The target is an integrase from Bradyrhizobium, possibly just one domain of it, with this sequence: MSIYMKLKKPSYGPKHWRQRAEATRTKAESLDCLKSRDRLIRVAEEYDRLARRAEEWLILRDDRDAESSHS

The binder is a nanobody, which starts as: QVQLVESGGGLVQAGGSLRLSCAASGFTFGNKLWRWYRQAPGKEREWVAAIFDNGGSTYYADSVKGRFTISRDNAKNTVYLQMNSLKPEDTAVYYCNVRNLDVSGPGGNYWGQGTQVTVSA

Computed backbone of the complex, before any changes:
């Protein structure tokens, strides 16, 4: 619980980062050079990490913090 | 409009298993975050597990990791919590929560009524 309270609000949501990861992997599949493919795969993995961070932030949001009134 | 109905709670001996269900109605679609919380007598409500509709990512509190599994059935708009290796410390009322991530404000966040889980020594 305390670890989640230290998370900063991400610039984008998880869907945005997952879309970037997918596009990067698709580009990597079109390359023949192993070094270039490996570099793009590492970039896609970085986008996946950002997606997970954004998800953790969303889970951490207390409903009281996210809204001005009860639903 | 939106209703969440939890079921599957009950009395079980330590080491046993239960499966909780949370069936939602009134949703059309959306990017949803489903969470299970629990509240034991005299304690504050605590988060237990989460699953995202988009991507299916799952997350767990440290106290239940390895013992509980959250899952969902897309076709039935239902989320499950499989609870294995239950301990007396897991005794609580378990609540289902869903948040529509495409909607801001109070219209996007819903809670169920809760289901009692009691684990005897």
């Amino acid at each position: 619980m305390s670890i989640y309270m230290k998370l900063k609000k991400p610039s984008y949501g998880p869907k945005h980062w997952r879309q970037r990861a997918e596009a990067t992997r698709t580009k990597a599949e079109s390359l023949d050079c192993l070094k270039s493919r490996d570099r793009l795969i590492r970039v896609a993995e970085e986008y996946d990490r950002l997606a997970r961070r954004a998800e953790e932030w969303l889970i951490l949001r207390d409903d009281r913090d996210a809204e001005s009134s009860h639903s | 409009q939106v209703q969440l109905v939890e079921s599957g709670g009950g009395l079980v001996q330590a080491g046993g298993s239960l499966r909780l269900s949370c069936a939602a109605s009134g949703f059309t679609f959306g990017n949803k975050l489903w969470r299970w919380y629990r509240q034991a007598p005299g304690k504050e409500r605590e988060w237990v597990a989460a699953i995202f509709d988009n991507g299916g990512s799952t997350y767990y509190a440290d106290s239940v990791k390895g013992r509980f599994t959250i899952s969902r059935d897309n076709a039935k708009n239902t989320v499950y919590l499989q609870m294995n290796s239950l301990k007396p410390e897991d005794t609580a009322v378990y609540y289902c929560n869903v948040r529509n991530l495409d909607v801001s404000g109070p219209g996007g966040n819903y809670w169920g009524q809760g289901t009692q889980v009691t684990v005897s020594a």

Residues are numbered sequentially along each chain, without an antibody numbering scheme. All structures and binding outcomes here are computed, and none is measured.

The site is mainly helical. On the target, hydrophobic Leu58 and Ile59 lie between acidic Glu55 and Glu56 on one side and Asp62 and Asp63 on the other, with Arg18 and Arg61 nearby. The nanobody meets this surface with its three CDR loops and some framework. Mutations are always in the binder, and each trial is compared with the reference, the best design so far, initially the starting sequence.

Would you expect A50V with F52R to help this binder engage the target?

Prediction: No, they should hinder it greatly. In the reference, CDR2 residue Ala50 rests against target Ile59, while Phe52 covers Glu55, Leu58 and Ile59. The variant cannot be placed reliably. Valine may crowd Ile59, or arginine may bring charge onto a hydrophobic patch.

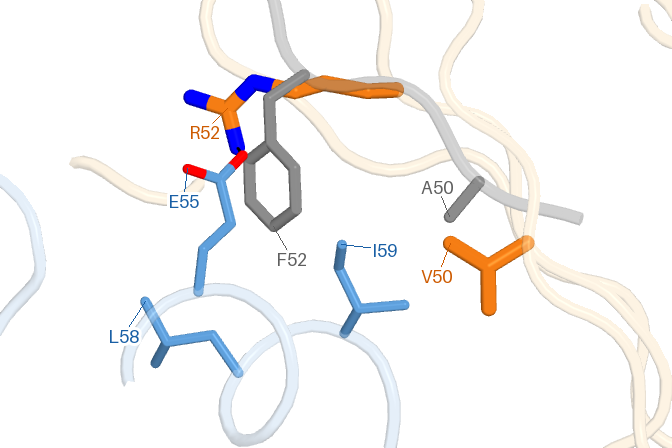
F52R and A50V beside target Glu55, Leu58 and Ile59, with old side chains gray, new ones orange and target residues blue. Each close-up shows one of several predicted models, with close polar atoms joined by dashes; the discussion ignores those that don't recur across predictions.

Is binding preserved in the Y59A, N109G variant?

Prediction: No, it's reduced. Binder Tyr59, in CDR2, hydrogen-bonds to target Glu55 and lies against Glu55, Glu56 and Ile59, whereas alanine only grazes Ile59. In CDR3, Gly109 trades a faint contact with target Glu67 for one with Asp63. The pose shifts, and binder Ser57 also loses its hydrogen bond to Glu55. Removing the tyrosine is the likelier cause.

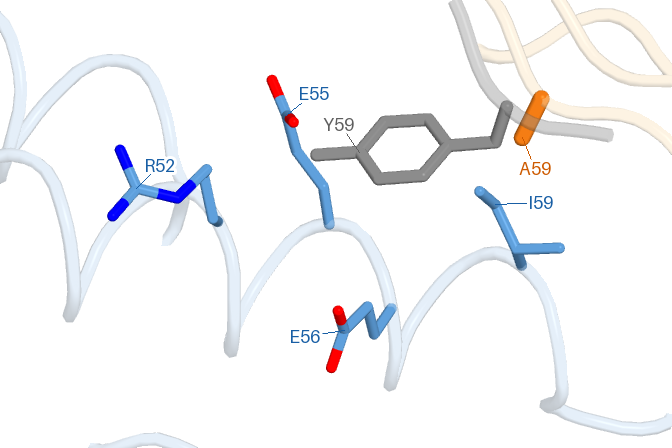
Y59A beside target Arg52, Glu55, Glu56 and Ile59.

What do A50V and G105D do to the strength of the complex?

Prediction: They weaken it severely, leaving no dependable pose. Gly105, in CDR3, has no steady target contact to lose. That puts suspicion on valine being too bulky against target Ile59, although aspartate could also disturb the loop.

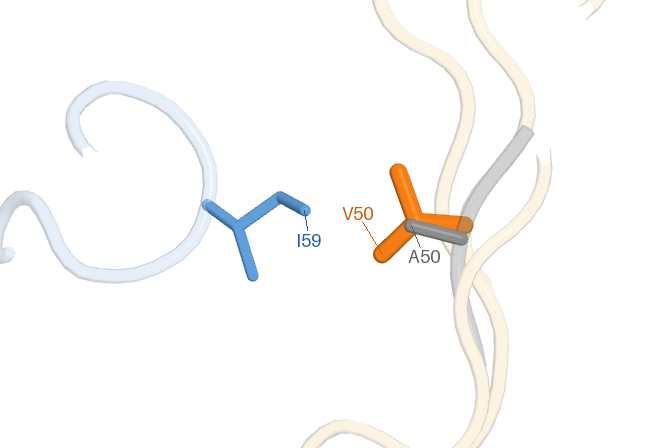
A50V beside target Ile59.

Should F52I with G105E help the binder engage?

Prediction: No, they should hinder engagement. Binder Ile52 still meets target Glu55 but loses phenylalanine's contacts with Leu58 and Ile59, while Glu105 finds no steady partner. The binder shifts, and its Ser57 releases Glu55. A broad ring seems to cover this patch better than a branched chain.

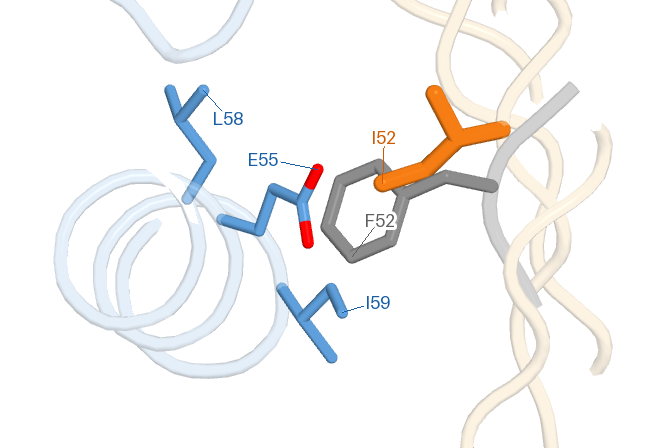
F52I beside target Glu55, Leu58 and Ile59.

Does binding survive Y59T with L101W?

Prediction: It is sharply reduced, and the pose becomes uncertain. Threonine keeps a hydroxyl but is probably too short to reach target Glu55 as tyrosine does. In CDR3, tryptophan adds considerable bulk where Leu101 meets target Leu58. Either could be responsible.

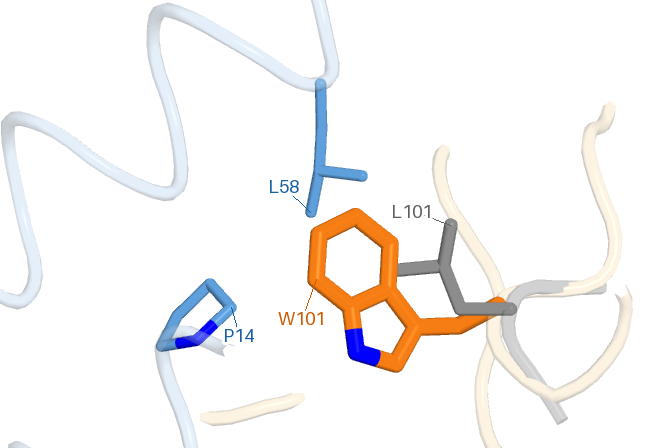
L101W, overlaid on the reference pose, beside target Pro14 and Leu58.

How do L33G and G105Y affect the complex?

Prediction: They weaken it greatly, and no reliable arrangement emerges. Leu33, in CDR1, contacts target Leu58 and Ile59, and glycine would strip away that hydrophobic cover. Tyrosine also puts a large ring into a previously flexible spot in CDR3, so the cause is ambiguous.

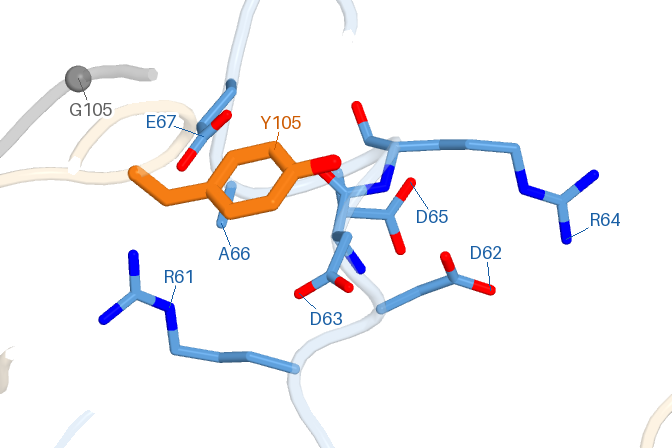
G105Y, overlaid on the reference pose, near the target stretch from Arg61 to Glu67.

Would you expect F52I with N109D to aid engagement?

Prediction: No, they should hinder it badly. The binder again gives up its ring over target Leu58 and Ile59, and this time has no trustworthy pose. Asn109 sits at the fringe of target Glu67, so aspartate there may add repulsion from the acidic surface.

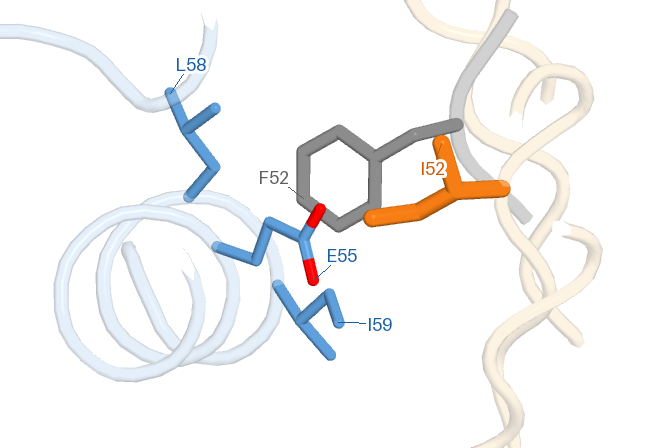
F52I beside target Glu55, Leu58 and Ile59.

Is binding preserved with R35Y and F52H?

Prediction: No, it falls steeply, with no settled pose. Arg35, in CDR1, hydrogen-bonds to the backbone of target Ile59 and forms a salt bridge with Asp63, which neutral tyrosine cannot do. Histidine keeps a ring at binder position 52, but a smaller, more polar one. Both changes plausibly hurt.

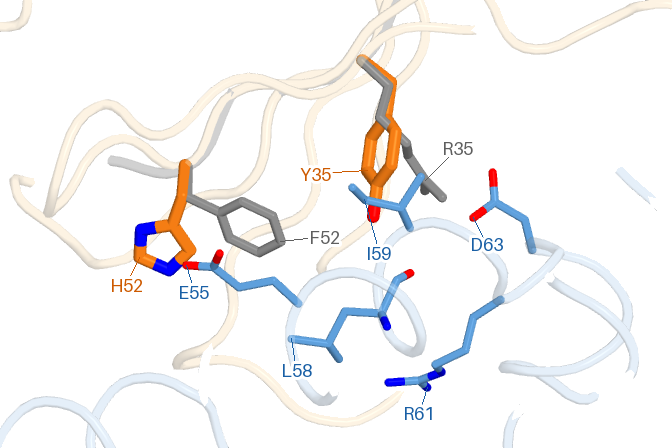
R35Y and F52H, overlaid on the reference pose, beside target Glu55, Leu58, Ile59, Arg61 and Asp63.

What do L101M and N109Q do to the strength of the complex?

Prediction: They strengthen it, and this variant becomes the reference. Binder Met101 keeps leucine's contact with target Leu58. Gln109 settles against target Asp62, where asparagine only brushed Glu67. The pose shifts, and binder Arg35 moves its salt bridge from Asp63 to Asp62. Glutamine's extra reach may help, but the two mutations cannot be credited separately.

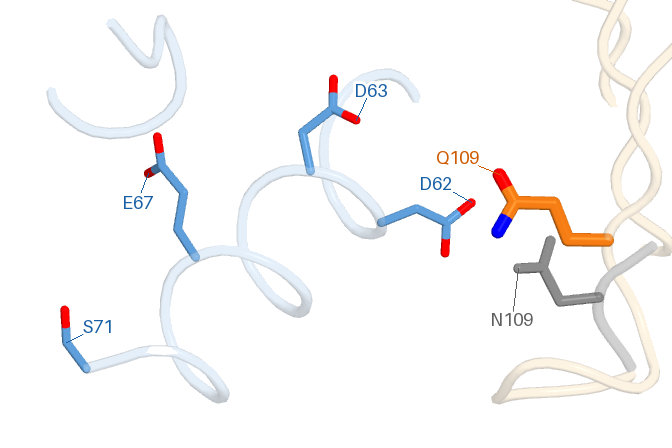
N109Q near target Asp62, Asp63, Glu67 and Ser71.

Should R35I with Y59S improve engagement?

Prediction: No, they should hinder it greatly, and the binder's placement becomes unreliable. Isoleucine could touch target Ile59, but cannot replace arginine's hydrogen bond to that backbone or its salt bridge with Asp62. Serine lacks the ring that Tyr59 lays along the target helix.

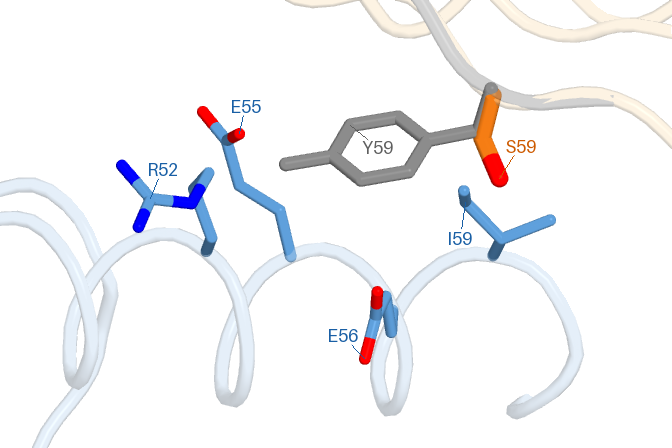
Y59S, overlaid on the reference pose, beside target Arg52, Glu55, Glu56 and Ile59.

Does the S57K, S104G variant preserve binding?

Prediction: No, binding drops heavily, without a credible pose. Ser57, in CDR2, hydrogen-bonds to target Arg18 and Glu55. Lysine might seem a good partner for the glutamate, but it may be too long here and repelled by Arg18. Ser104, in CDR3, has no steady contact, though glycine could loosen that loop.

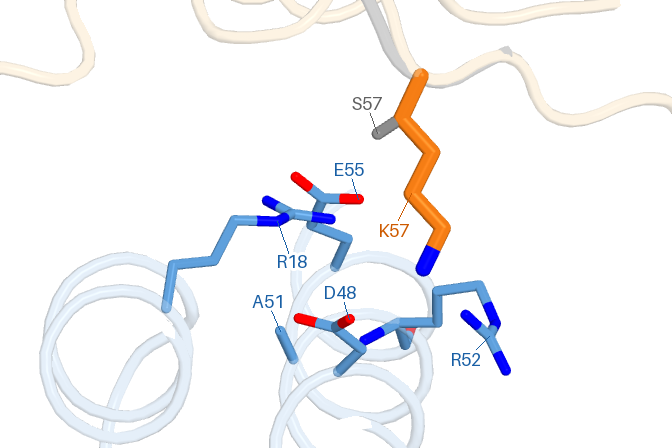
S57K, overlaid on the reference pose, near target Arg18, Asp48, Ala51, Arg52 and Glu55.

What happens to the complex with R35A and Y59F?

Prediction: It weakens greatly and has no well-defined arrangement. Alanine removes the binder arginine's links to target Ile59 and Asp62. Phenylalanine keeps the ring but lacks the hydroxyl that bonds to target Glu55. Polar anchors thus disappear on both sides of the hydrophobic patch, which may explain the loss.

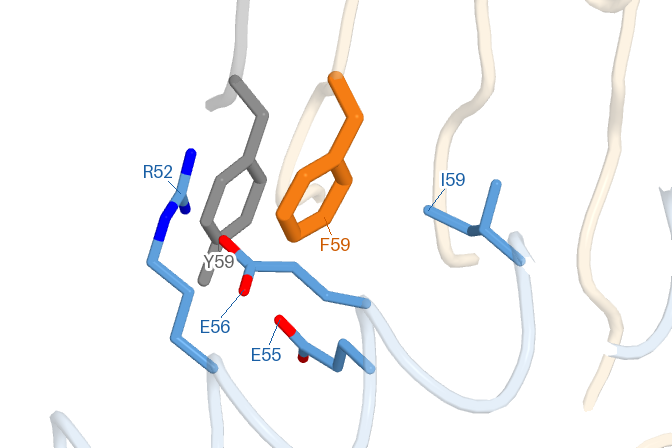
Y59F beside target Arg52, Glu55, Glu56 and Ile59.

Would you expect G30N with Q109N to help the binder engage?

Prediction: No, they should hinder engagement. Position 30, in CDR1, makes no steady contact before or after. The pose shifts, and binder Asn109 meets target Ala66 instead of Asp62. This supports a role for glutamine's length, although G30N may contribute.

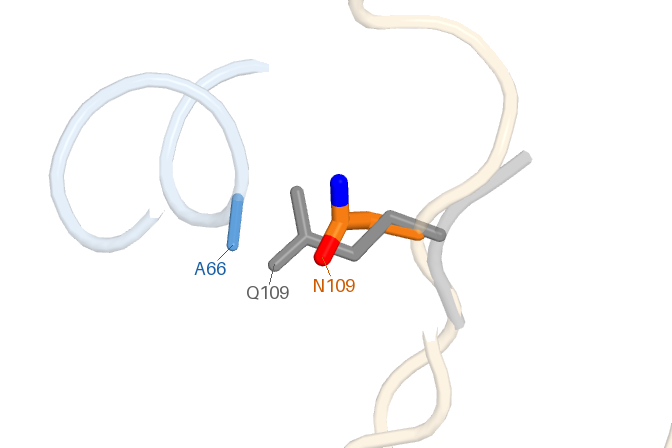
Q109N beside target Ala66, with the old binder overlaid on the new pose.

Is binding preserved in the S57G variant?

Prediction: Preserved and improved, so this becomes the reference. The binder loses serine's hydrogen bonds to target Arg18 and Glu55, but Gly57 bonds to Glu55 through its backbone. Contacts also fade between binder Leu33 and target Ile59, and binder Arg99 and target Asp62. The gain belongs to this single mutation, perhaps because glycine lets CDR2 fit the helix more comfortably.

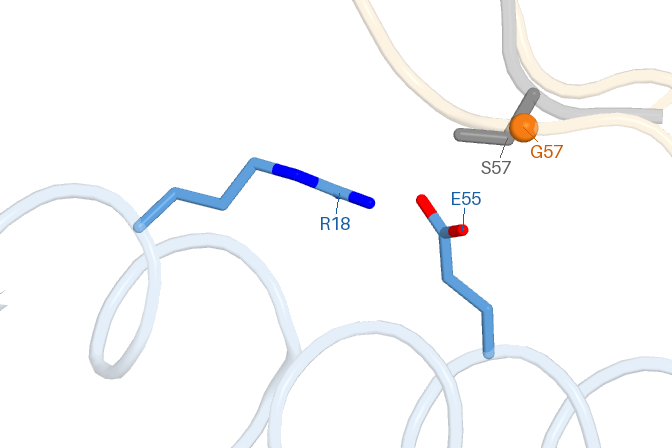
S57G beside target Arg18 and Glu55.

What does Y59M do to the strength of the complex?

Prediction: It weakens it severely, and the pose is no longer dependable. Binder Tyr59 by now lies against target Arg52, Glu55, Glu56 and Ile59, and still hydrogen-bonds to Glu55. Methionine has neither a flat ring nor a hydroxyl. Made alone, this mutation suggests that hydrophobic bulk is not enough.

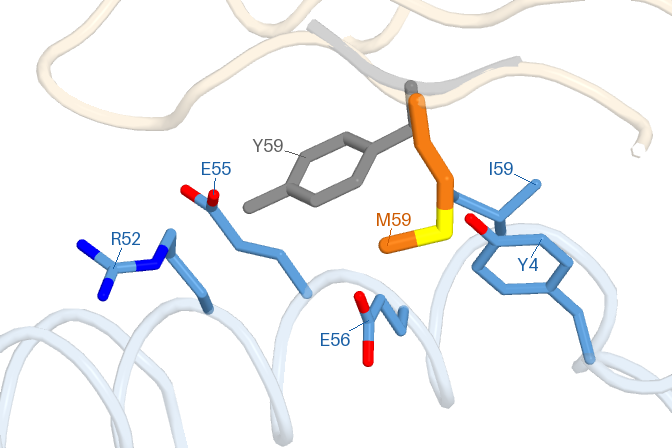
Y59M, overlaid on the reference pose, near target Tyr4, Arg52, Glu55, Glu56 and Ile59.

Should G56D with Y59F aid engagement?

Prediction: No, they should hinder it greatly, leaving the placement in doubt. Gly56, in CDR2, skims target Arg18 and Glu55, so aspartate could attract the first but repel the second. Phenylalanine again forfeits the hydrogen bond to Glu55. The hydroxyl looks important, though its removal is never tested alone.

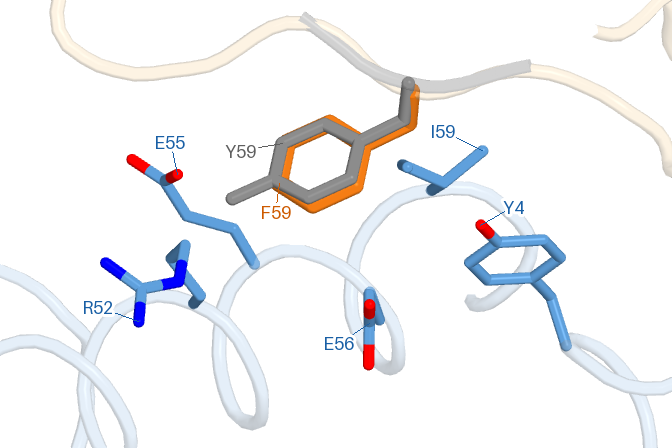
Y59F, overlaid on the reference pose, near target Tyr4, Arg52, Glu55, Glu56 and Ile59.

Does binding hold up with L33R?

Prediction: No, it's drastically reduced, with no reliable pose. Binder Leu33 makes only glancing contact with target Leu58 and Ile59 in this reference, so lost contact hardly explains the drop. More likely, a long, charged side chain fits poorly beside that hydrophobic pair.

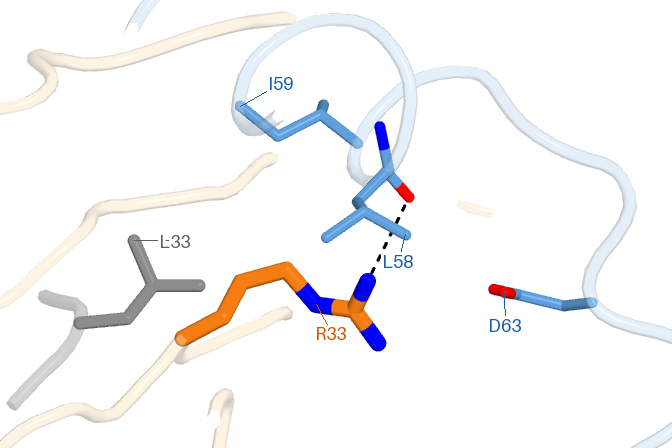
L33R beside target Leu58, Ile59 and Asp63.

The best design overall carries S57G, L101M and N109Q. It is predicted to bind far better than the start, with a confidently modelled interface, and its sequence is: QVQLVESGGGLVQAGGSLRLSCAASGFTFGNKLWRWYRQAPGKEREWVAAIFDNGGGTYYADSVKGRFTISRDNAKNTVYLQMNSLKPEDTAVYYCNVRNMDVSGPGGQYWGQGTQVTVSA

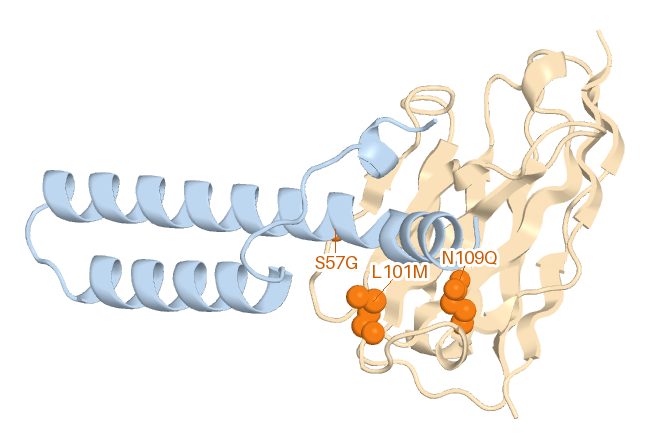
The whole final complex, with the target pale blue, the binder pale orange and side chains that differ from the start as orange spheres.

The predictions favor a binder that covers target Leu58 and Ile59 with well-fitted nonpolar side chains: small Ala50, aromatic Phe52, flexible Met101 and framework Trp47, with Leu33 at the edge. Toward target Glu55, they favor Tyr59, with both ring and hydroxyl, and Gly57, with its backbone hydrogen bond.

The target's acidic end suits positive charges and hydrogen-bond donors. Binder Arg35 ties the Ile59 backbone to Asp62, which also pairs with Arg99 and Gln109. Framework Tyr37 and Arg45 engage Asp63, although no trial tests them.

The predictions argue most directly against methionine at binder position 59 and arginine at 33. From paired mutations, and so less certainly, they also discourage other replacements of Tyr59, replacing Arg35 or Phe52, enlarging Ala50, shortening Gln109 and putting charge at 56 or 57.